The target is the DUF1642 domain-containing protein from Streptococcus suis, and the binder is an antibody Fv.

Target: AWLDGYEVEQEQLYTVEIPNNGGTLILACINHAIKLVDGNKHLPGKFTKESIEYAGFDWALKWAKPAEVE
Starting antibody, with heavy-chain residues marked H:, light-chain residues marked L:, and each chain numbered sequentially: VH: QVQLVQSGAEVKKPGASVKVSCKVSGYNFGNLVIHWVRQAPGKGLEWMGGFMPLIGDAIYAQKFQGRVTMTEDTSTDTAYMELSSLRSEDTAVYYCATWSLVVDDDGDINPWGRGTLVTVSS VL: QSALTQPPSASGSPGQSVTISCTGTSSDIGRSNYVSWYQQHPGKAPKLMIYEVSKRPSGVPDRFSGSKSGNTASLTVSGLQAEDEADYYCSSSRIGRIPWVFGTGTKVTVL

Predicted structure:
């Protein structure tokens, strides 16, 4: 029998990185909230599209790139 | 210290357009949302939209979609709001106000301009 | 477009406390930590009194306090003084700061 029904579907995660004055602003998780921060000081978080929209960053989704699940 | 300096009062006829300026000093213009909020005489505060220099684009309140344009001049750190097809009910004080998008610095500061009175009358 | 709902008026005698409610949706208030309160005297721009639900900017007296429960935020002005007579507006945004939503406003009278 094929394993079609055993394949676990995971929600796609994204990073958001916005170019800014020769550097990058990114979405990161700070104190349990998604926040826009300096990419030189923080590592990008990985988030579902739903969580990005929930935090009010739907305007930033055009910079969303697929990321691996960790 | 952060200052928001707005252009002077305007008197317009119905059907005309108005363009209000808001010069920002003392802060990183590129990290702000520059909001435009109006208040008709005796009425409450009404959000019109916000411009984000970071992405060079604005998000408008649906009520004003199609009549408002928000722009900038990064060389002078100045934001502009233009409202077209003016009607008498557009008579109001127009404020600019800013919030920082970025947490790493003084994102607690929310300065407002003093307001620009726009009067629309025949 | 939805505004946050505030009572149109509130009053108190000098030295008493007044609490103003600000009710919105889950997305406007319940899930948002970016609730602010503004005081506005006639002819003047709004002045920030409370940000992030309960924080006071420098120079704002500690008799102004804010809180939130469920989808309702509250501003309490204790020890009422004559200069507290003004219009008060709540506002909310999400962390992304757009859209910015204002309350309907409350006129506070000091009797």
């Amino acid at each position: 029998a094929w394993l079609d029904g055993y394949e676990v579907e995971q929600e796609q995660l994204y990073t958001v990185e916005i170019p800014n004055n020769g550097g990058t602003l990114i979405l990161a998780c700070i104190n349990h909230a998604i926040k826009l921060v300096d990419g030189n000081k923080h590592l990008p978080g990985k988030f579902t599209k739903e969580s990005i929209e929930y935090a009010g960053f739907d305007w930033a989704l055009k910079w969303a790139k697929p990321a691996e699940v960790e | 210290q952060v200052q928001l300096v707005q252009s002077g009062a305007e008197v317009k006829k119905p059907g005309a357009s108005v363009k209000v300026s808001c010069k920002v000093s003392g802060y990183n213009f590129g990290n702000l949302v520059i909001h435009w909020v109006r208040q008709a005489p005796g009425k409450g505060l009404e959000w019109m939209g916000g411009f984000m220099p970071l992405i060079g684009d604005a998000i408008y309140a649906q009520k004003f979609q199609g009549r408002v344009t928000m722009t900038e001049d990064t060389s002078t750190d100045t934001a502009y709001m233009e409202l077209s097809s003016l009607r008498s009910e557009d008579t109001a004080v127009y404020y600019c106000a800013t919030w920082s998008l970025v947490v790493d610095d003084d994102g607690d500061i929310n300065p407002w301009g003093r307001g620009t009175l726009v009067t629309v009358s025949s | 477009q939805s505004a946050l709902t505030q009572p149109p008026s509130a009053s108190g005698s000098p030295g008493q406390s007044v609490t103003i409610s600000c009710t919105g949706t889950s997305s406007d208030i319940g899930r948002s930590n970016y609730v602010s309160w503004y005081q506005q005297h006639p002819g003047k721009a709004p002045k920030l009194m409370i940000y992030e639900v309960s924080k006071r900017p420098s120079g704002v007296p500690d008799r102004f306090s804010g809180s939130k429960s469920g989808n309702t935020a509250s501003l309490t002005v204790s020890g009422l003084q004559a200069e507290d007579e003004a219009d008060y507006y709540c506002s909310s945004s999400r962390i992304g700061r757009i859209p910015w939503v204002f309350g309907t406003g409350t006129k506070v009278t000091v009797l």

The structures and the outcomes described here are computed, with every ranking resting on predicted interface scores and none on a measured affinity.

## Trial 1: H:Leu101 and L:Arg94

The first mutant combines H:leucine 101 to serine with L:arginine 94 to asparagine. In the parent sequence, H:Leu101 in CDR-H3 packs against the target's Trp59, on a helix. L:Arg94 in CDR-L3 uses its side chain to hydrogen-bond the backbone of the target's Glu53 and Tyr54, and it also rests on Gly56.

The mutant scores far below the parent sequence, which is kept. The model no longer settles on one way of docking, so the new contacts can't be read. A likely reason is that serine is too small and polar to replace leucine against an aromatic ring, though the asparagine may share the blame.

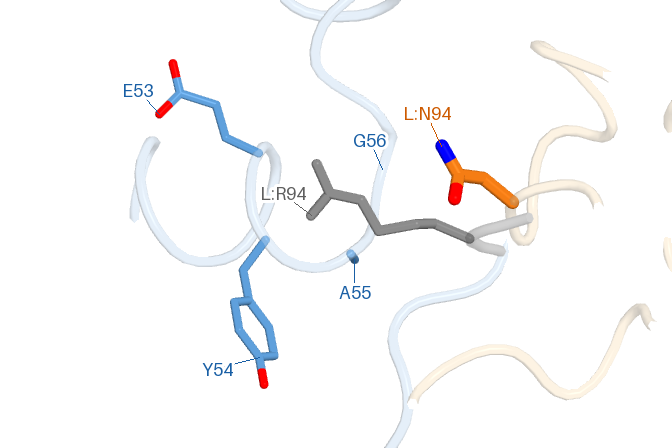
L:arginine 94 to asparagine near the target's Glu53, Tyr54, Ala55 and Gly56, with the old side chain in gray, the new one in orange and the target's residues in blue. These views use one predicted model apiece and draw its polar contacts as dashes; only those that persist from model to model count as bonds in the text.

## Trial 2: H:Leu101 and H:Val102

Here two neighbors in CDR-H3 change together: H:leucine 101 to asparagine and H:valine 102 to asparagine. The leucine packs on the target's Trp59 as before, while the valine packs on Leu25, a strand residue.

This mutant is predicted to bind far worse, and the parent sequence stays. Once again the model finds no docking it can trust. Two polar amides probably make poor partners for a tryptophan and a leucine, but the pair can't be separated.

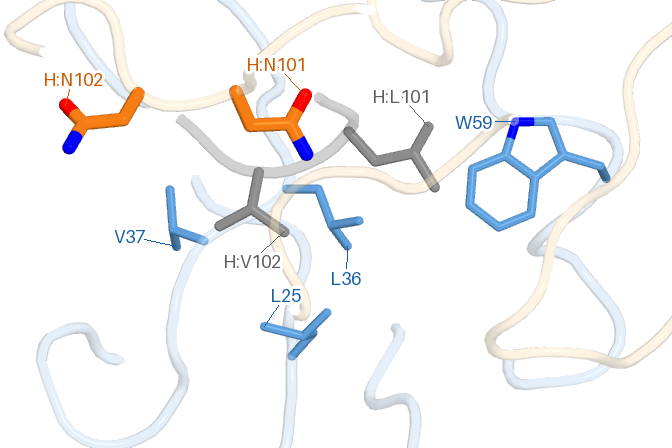
H:leucine 101 to asparagine and H:valine 102 to asparagine, laid onto the earlier design's pose, near the target's Leu25, Leu36, Val37 and Trp59.

## Trial 3: L:Arg94

One change is made alone, L:arginine 94 to lysine. The arginine's side chain hydrogen-bonds the backbone of the target's Glu53 and Tyr54 and packs on Gly56.

The mutant scores about level with the parent sequence, so arginine stays. Lysine loses those hydrogen bonds but lies against Ala55 and Gly56. Both side chains are long and positively charged, and the packing perhaps makes up for the lost bonds.

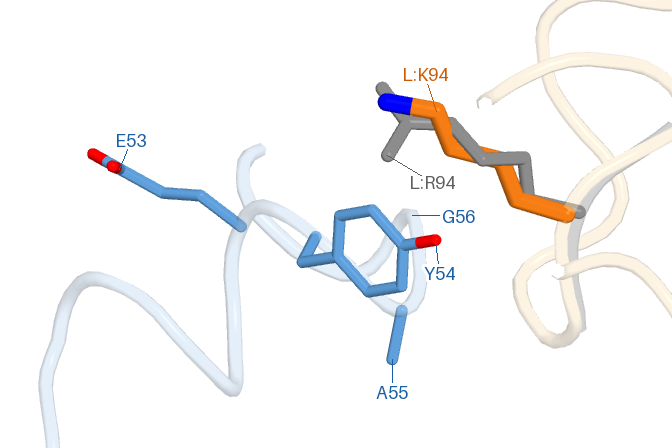
L:arginine 94 to lysine near the target's Glu53, Tyr54, Ala55 and Gly56.

## Trial 4: H:Val103 and L:Arg31

This mutant carries H:valine 103 to aspartate and L:arginine 31 to leucine. H:Val103 in CDR-H3 packs on the target's Lys35 and pairs backbone to backbone with Leu36. L:Arg31 in CDR-L1 hydrogen-bonds and packs against Tyr54.

There is no real difference in score, and neither change is carried forward. H:Asp103 keeps both of the valine's contacts, whereas L:Leu31 only grazes Tyr54. Elsewhere, H:Asn31 gains a hydrogen bond to the target's Asn20, while H:Ile59 lets go of Trp59. Aspartate's negative charge beside a lysine may offset what is lost at L:31.

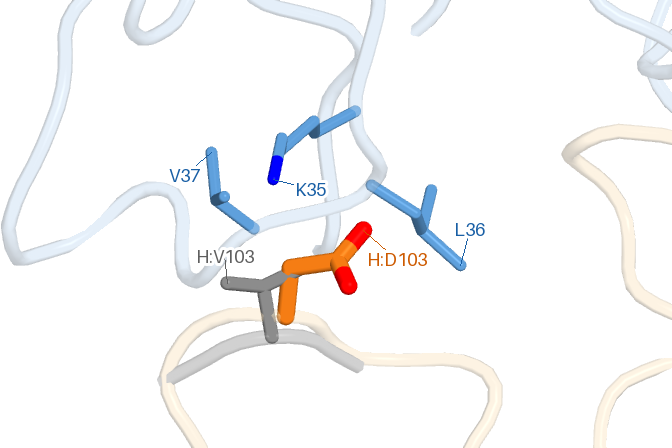
H:valine 103 to aspartate near the target's Lys35, Leu36 and Val37.

## Trial 5: L:Ile95 and L:Arg97

Two CDR-L3 residues change: L:isoleucine 95 to proline and L:arginine 97 to serine. The isoleucine packs on the target's Ile34, Lys35 and Phe57 and shares a backbone-to-backbone hydrogen bond with Ala55. The arginine has no lasting contact with the target.

The mutant scores above the parent sequence and replaces it, so both changes are carried forward. L:Pro95 packs on Ala55 and Phe57, L:Ser97 lightly touches Ala55 and Gly56, and the backbone of L:Gly96 now hydrogen-bonds Trp59. Proline is nonpolar, which suits its new neighbors, but so is isoleucine. The contacts therefore don't settle where the gain comes from, or which change brings it.

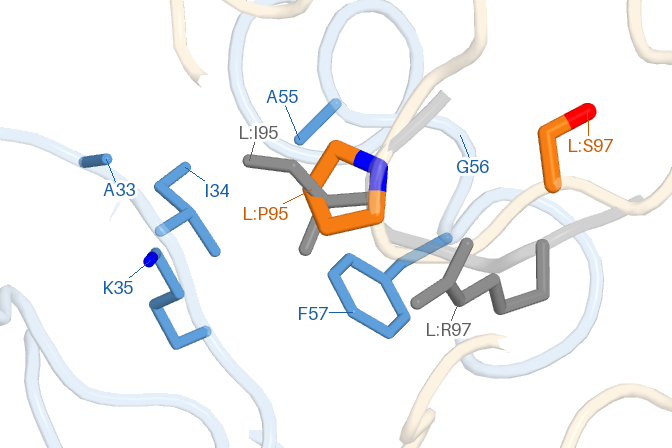
L:isoleucine 95 to proline and L:arginine 97 to serine near the target's Ala33, Ile34, Lys35, Ala55, Gly56 and Phe57.

## Trial 6: L:Glu52 and L:Pro95

The next mutant pairs L:glutamate 52 to glycine with L:proline 95 to valine. L:Glu52 in CDR-L2 forms a salt bridge with the target's Lys35, and L:Pro95 packs on Ala55 and Phe57.

It is predicted to bind worse, so glutamate and proline remain. L:Gly52 touches nothing steadily, L:Val95 keeps only Phe57, and the backbone hydrogen bonds from L:Gly96 to Ala55 and Trp59 disappear. Losing the negative charge opposite a lysine is a plausible cost, although the valine may contribute too.

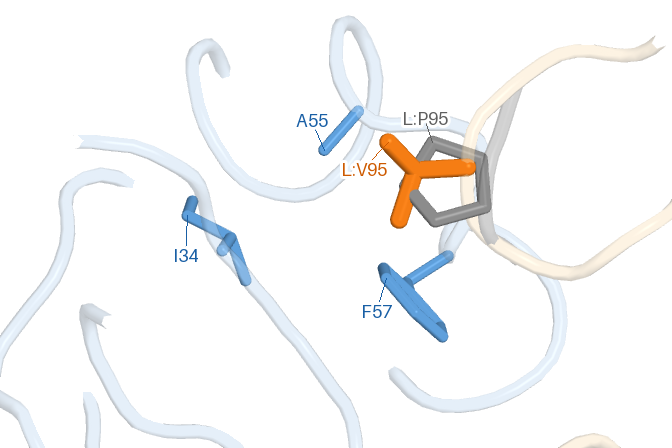
L:proline 95 to valine near the target's Ile34, Ala55 and Phe57.

## Trial 7: H:Asn31

A single change is tested in CDR-H1, H:asparagine 31 to tyrosine. In the parent sequence this asparagine makes no steady contact with the target.

The mutant scores above the parent sequence and takes its place, so H:Tyr31 is carried forward. The tyrosine hydrogen-bonds the target's Asn20 and packs on Leu25, while H:Leu54 gives up its contact with Trp59. With nothing else altered, the gain belongs to this change. Tyrosine probably helps because it offers both a large aromatic face and a polar hydroxyl.

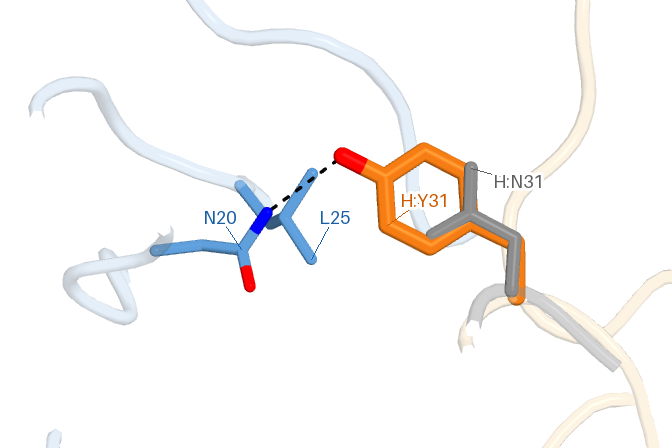
H:asparagine 31 to tyrosine near the target's Asn20 and Leu25.

## Trial 8: H:Gly30 and L:Arg94

H:glycine 30 to serine, in CDR-H1, is joined by L:arginine 94 to isoleucine. H:Gly30 has no steady target contact. L:Arg94 still hydrogen-bonds the backbone of the target's Glu53 and Tyr54, and now packs on both Ala55 and Gly56.

The result is a near tie, and the parent sequence stands. H:Ser30 also touches nothing steadily, while L:Ile94 packs on Ala55 alone. Backbone hydrogen bonds from L:Arg31 and L:Ser32 to Tyr54 are lost, but the side chain of L:Arg31 gains one to Tyr54's backbone. Isoleucine's nonpolar bulk against an alanine may partly replace the arginine's polar contacts.

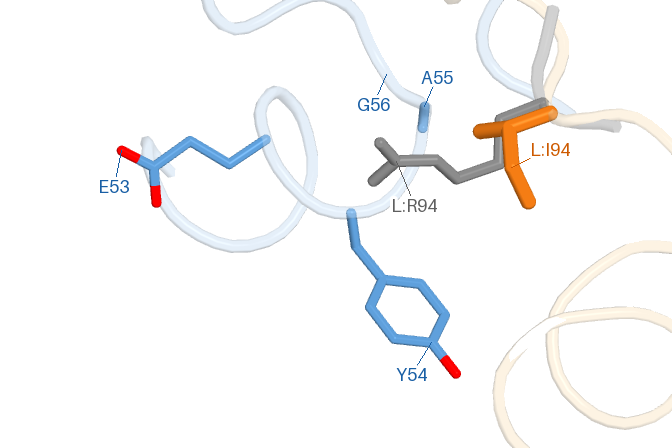
L:arginine 94 to isoleucine near the target's Glu53, Tyr54, Ala55 and Gly56.

## Trial 9: H:Val103 and L:Gly96

This mutant combines H:valine 103 to isoleucine with L:glycine 96 to isoleucine. The valine packs on the target's Lys35 and pairs with Leu36 through the backbone. The glycine, in CDR-L3, makes backbone hydrogen bonds to Ala55 and Trp59.

The mutant falls far below the parent sequence and is dropped. H:Ile103 keeps the valine's contacts, but L:Ile96 merely brushes Gly56 and Trp59, its hydrogen bonds gone. H:Tyr31 also loses its bond to Asn20. The likeliest reason is that a bulky side chain doesn't fit where glycine brings the backbone close to the target.

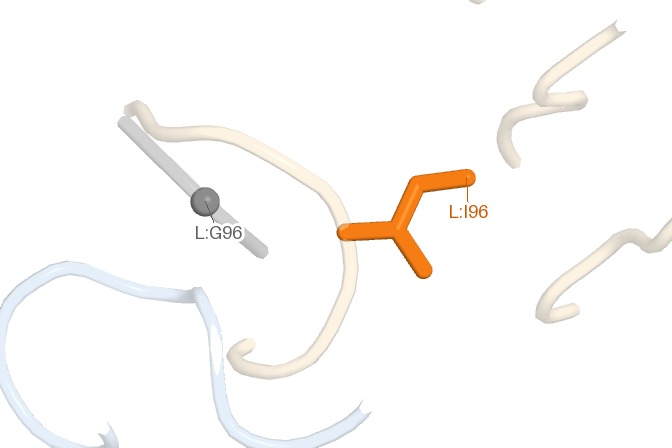
L:glycine 96 to isoleucine, with the old binder laid onto the new pose and no target residue close enough to be drawn.

## Trial 10: H:Met52 and L:Lys55

H:methionine 52 to isoleucine is combined with L:lysine 55 to histidine. H:Met52 in CDR-H2 packs on the target's Trp59, and L:Lys55 in CDR-L2 makes only slight contact with Asn31.

This pair is predicted to bind worse, leaving the parent sequence in place. H:Ile52 scarcely reaches Trp59 and L:His55 has no lasting contact, although H:Leu54 regains Trp59. Isoleucine is shorter than methionine, which may explain the weaker packing, but the histidine's effect is not isolated.

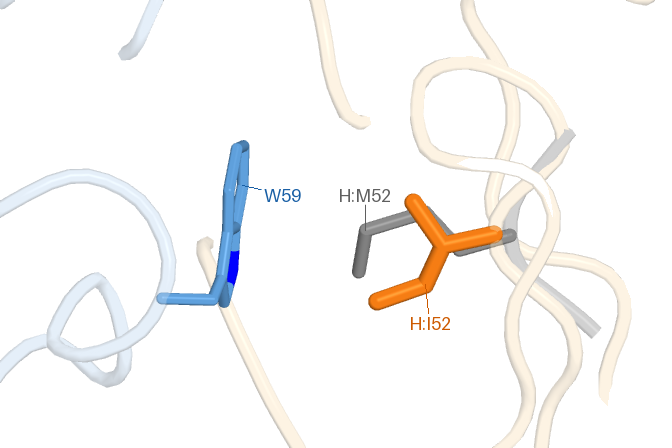
H:methionine 52 to isoleucine near the target's Trp59.

## Trial 11: H:Ile55

Only one residue changes here, H:isoleucine 55 to proline in CDR-H2. The isoleucine packs on the target's Trp59.

The mutant scores far below the parent sequence, and isoleucine is retained. The docking is no longer predicted with confidence, so no new contacts can be described. Proline is smaller and more rigid, and probably can't cover the tryptophan in the same way.

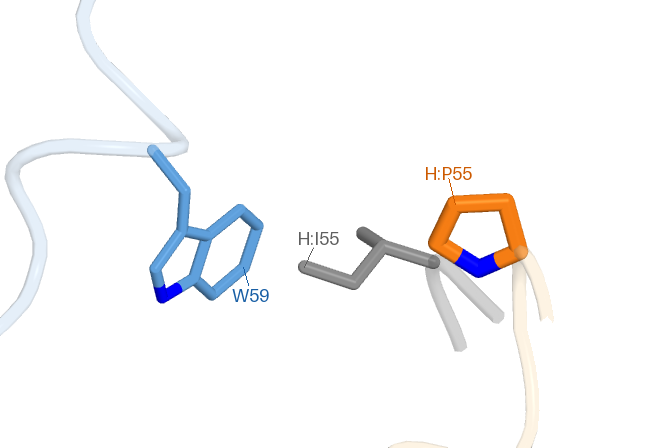
H:isoleucine 55 to proline, laid onto the earlier design's pose, near the target's Trp59.

## Trial 12: H:Ile109 and L:Arg94

L:arginine 94 to isoleucine returns, this time with H:isoleucine 109 to asparagine. H:Ile109 lies in CDR-H3 without a steady target contact, while L:Arg94 makes the same contacts as in trial 8.

The score is again essentially unchanged, and neither change is adopted. H:Asn109 stays clear of the target, and L:Ile94 packs on Ala55 as it did before. The simplest reading is that nonpolar packing can stand in for the arginine's hydrogen bonds here.

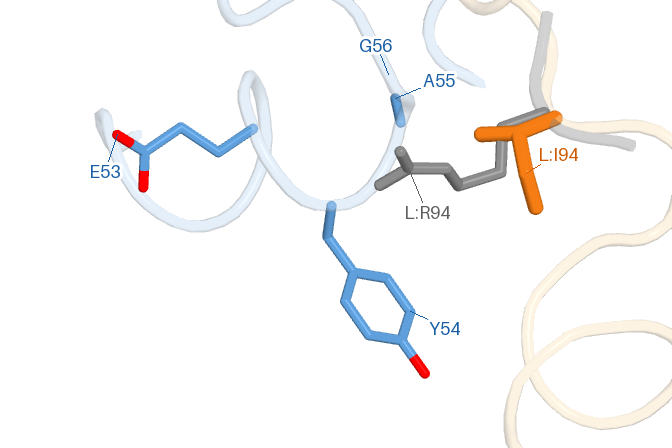
L:arginine 94 to isoleucine near the target's Glu53, Tyr54, Ala55 and Gly56.

## Trial 13: L:Glu52 and L:Gly96

The changes are L:glutamate 52 to glycine and L:glycine 96 to threonine. The glutamate holds its salt bridge with the target's Lys35, and the glycine's backbone bonds to Ala55 and Trp59.

The mutant is predicted to bind far worse and is set aside. The salt bridge goes, and L:Thr96 packs on Gly56 and Phe57 without the glycine's hydrogen bonds. The lost charge pairing and the added bulk could each contribute.

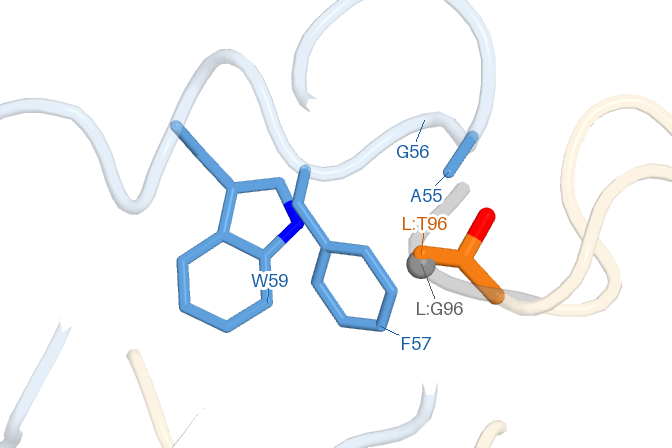
L:glycine 96 to threonine near the target's Ala55, Gly56, Phe57 and Trp59.

## Trial 14: H:Tyr31 and L:Tyr34

H:tyrosine 31 to aspartate is made alongside L:tyrosine 34 to phenylalanine. H:Tyr31 hydrogen-bonds the target's Asn20 and packs on Leu25. L:Tyr34, in CDR-L1, packs on Ala33.

The score drops far below that of the parent sequence, which remains. H:Asp31 makes no steady contact, while L:Phe34 keeps Ala33 and adds Lys35. The aspartate is the likelier culprit, since a small charged group can't replace an aromatic ring against leucine.

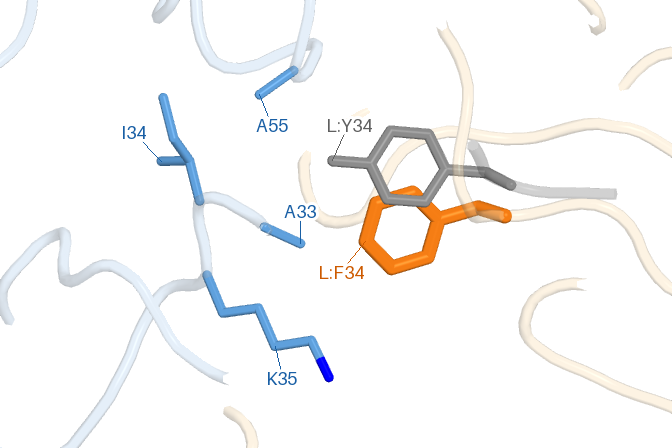
L:tyrosine 34 to phenylalanine near the target's Ala33, Ile34, Lys35 and Ala55.

## Trial 15: H:Trp99 and H:Ile109

Two CDR-H3 residues change, H:tryptophan 99 to arginine and H:isoleucine 109 to asparagine. Neither original side chain steadily touches the target.

The mutant scores above the parent sequence and becomes the new one, so both changes are carried forward. Neither new side chain reaches the target either, and the contacts offer no explanation for the gain. Nor is it clear how the two changes share it.

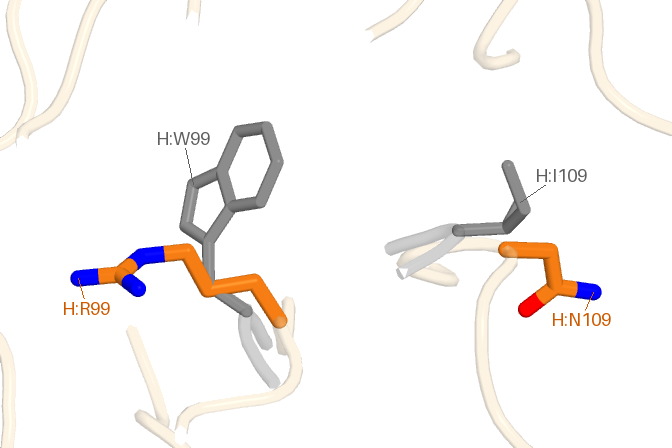
H:tryptophan 99 to arginine and H:isoleucine 109 to asparagine, with no target residue close enough to be drawn.

## Trial 16: H:Leu54 and L:Arg31

This mutant has H:leucine 54 to tyrosine, in CDR-H2, and L:arginine 31 to isoleucine. The leucine packs on the target's Leu25, and the arginine packs on Tyr54.

It is predicted to bind far worse, so leucine and arginine stay. The whole docking shifts: H:Tyr54 lies on Asn20 and Asn21, and the salt bridge from L:Glu52 to Lys35 is lost. L:Ile31 still packs on Tyr54. Tyrosine may be too large for the leucine's place, though the second change clouds the reading.

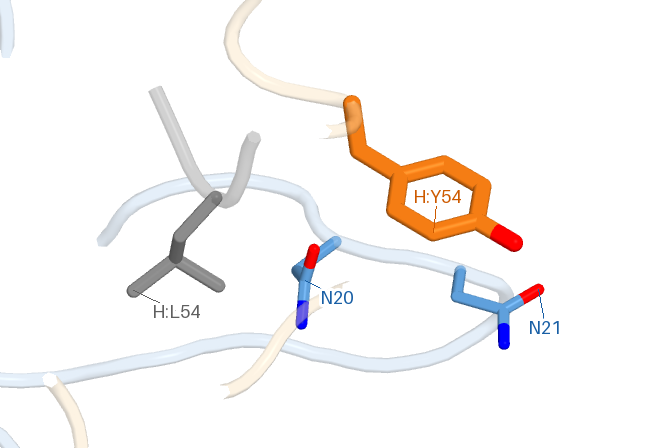
H:leucine 54 to tyrosine, with the old binder laid onto the new pose, near the target's Asn20 and Asn21.

## The final design

The best design overall is the mutant from trial 15. It carries L:Pro95, L:Ser97, H:Tyr31, H:Arg99 and H:Asn109, and it scores far above the starting antibody.

Final antibody: VH: QVQLVQSGAEVKKPGASVKVSCKVSGYNFGYLVIHWVRQAPGKGLEWMGGFMPLIGDAIYAQKFQGRVTMTEDTSTDTAYMELSSLRSEDTAVYYCATRSLVVDDDGDNNPWGRGTLVTVSS VL: QSALTQPPSASGSPGQSVTISCTGTSSDIGRSNYVSWYQQHPGKAPKLMIYEVSKRPSGVPDRFSGSKSGNTASLTVSGLQAEDEADYYCSSSRPGSIPWVFGTGTKVTVL

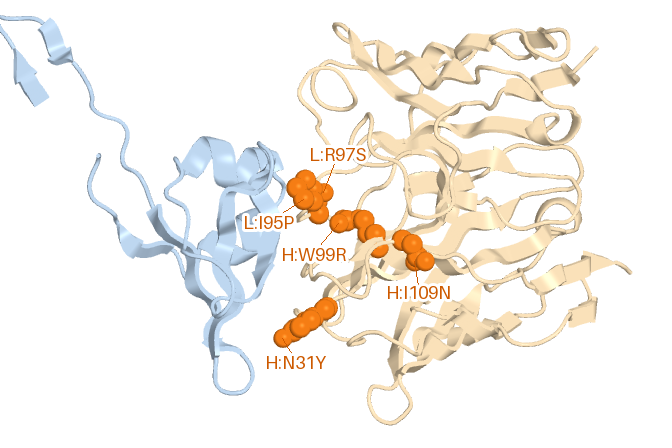
The whole final complex, with the target in pale blue, the binder in pale orange and the side chains that differ from the start as orange spheres.

## What this target wants from a binder

The predictions favor a nonpolar heavy-chain surface over the target's Trp59, Leu25 and neighboring strand. H:Met52, H:Ile55 and H:Leu101 cover the tryptophan, while H:Leu54 and H:Val102 pack on Leu25. Proline at H:55 is strongly disfavored on its own; polar residues at H:101 and H:102 also do badly, but only in combinations. At H:31, tyrosine is the clearest gain, serving Asn20 and Leu25 together.

On the light chain, the predictions favor glutamate at L:52 opposite Lys35 and glycine at L:96, where both larger residues tried come with large losses. Each of those mutants carries a second change, so the lesson is likely, not proven. Proline at L:95 arrives with a gain, but its own share is unknown. L:94 is more forgiving: lysine and isoleucine score about level with arginine, while asparagine appears only in a failed pair. H:103 tolerates aspartate in one pair.

The main things to avoid are polar side chains facing Trp59 and Leu25, bulk at L:96, and loss of the negative charge near Lys35. H:99 and H:109 are a reminder that residues away from the target can matter to the prediction for reasons its contacts don't show.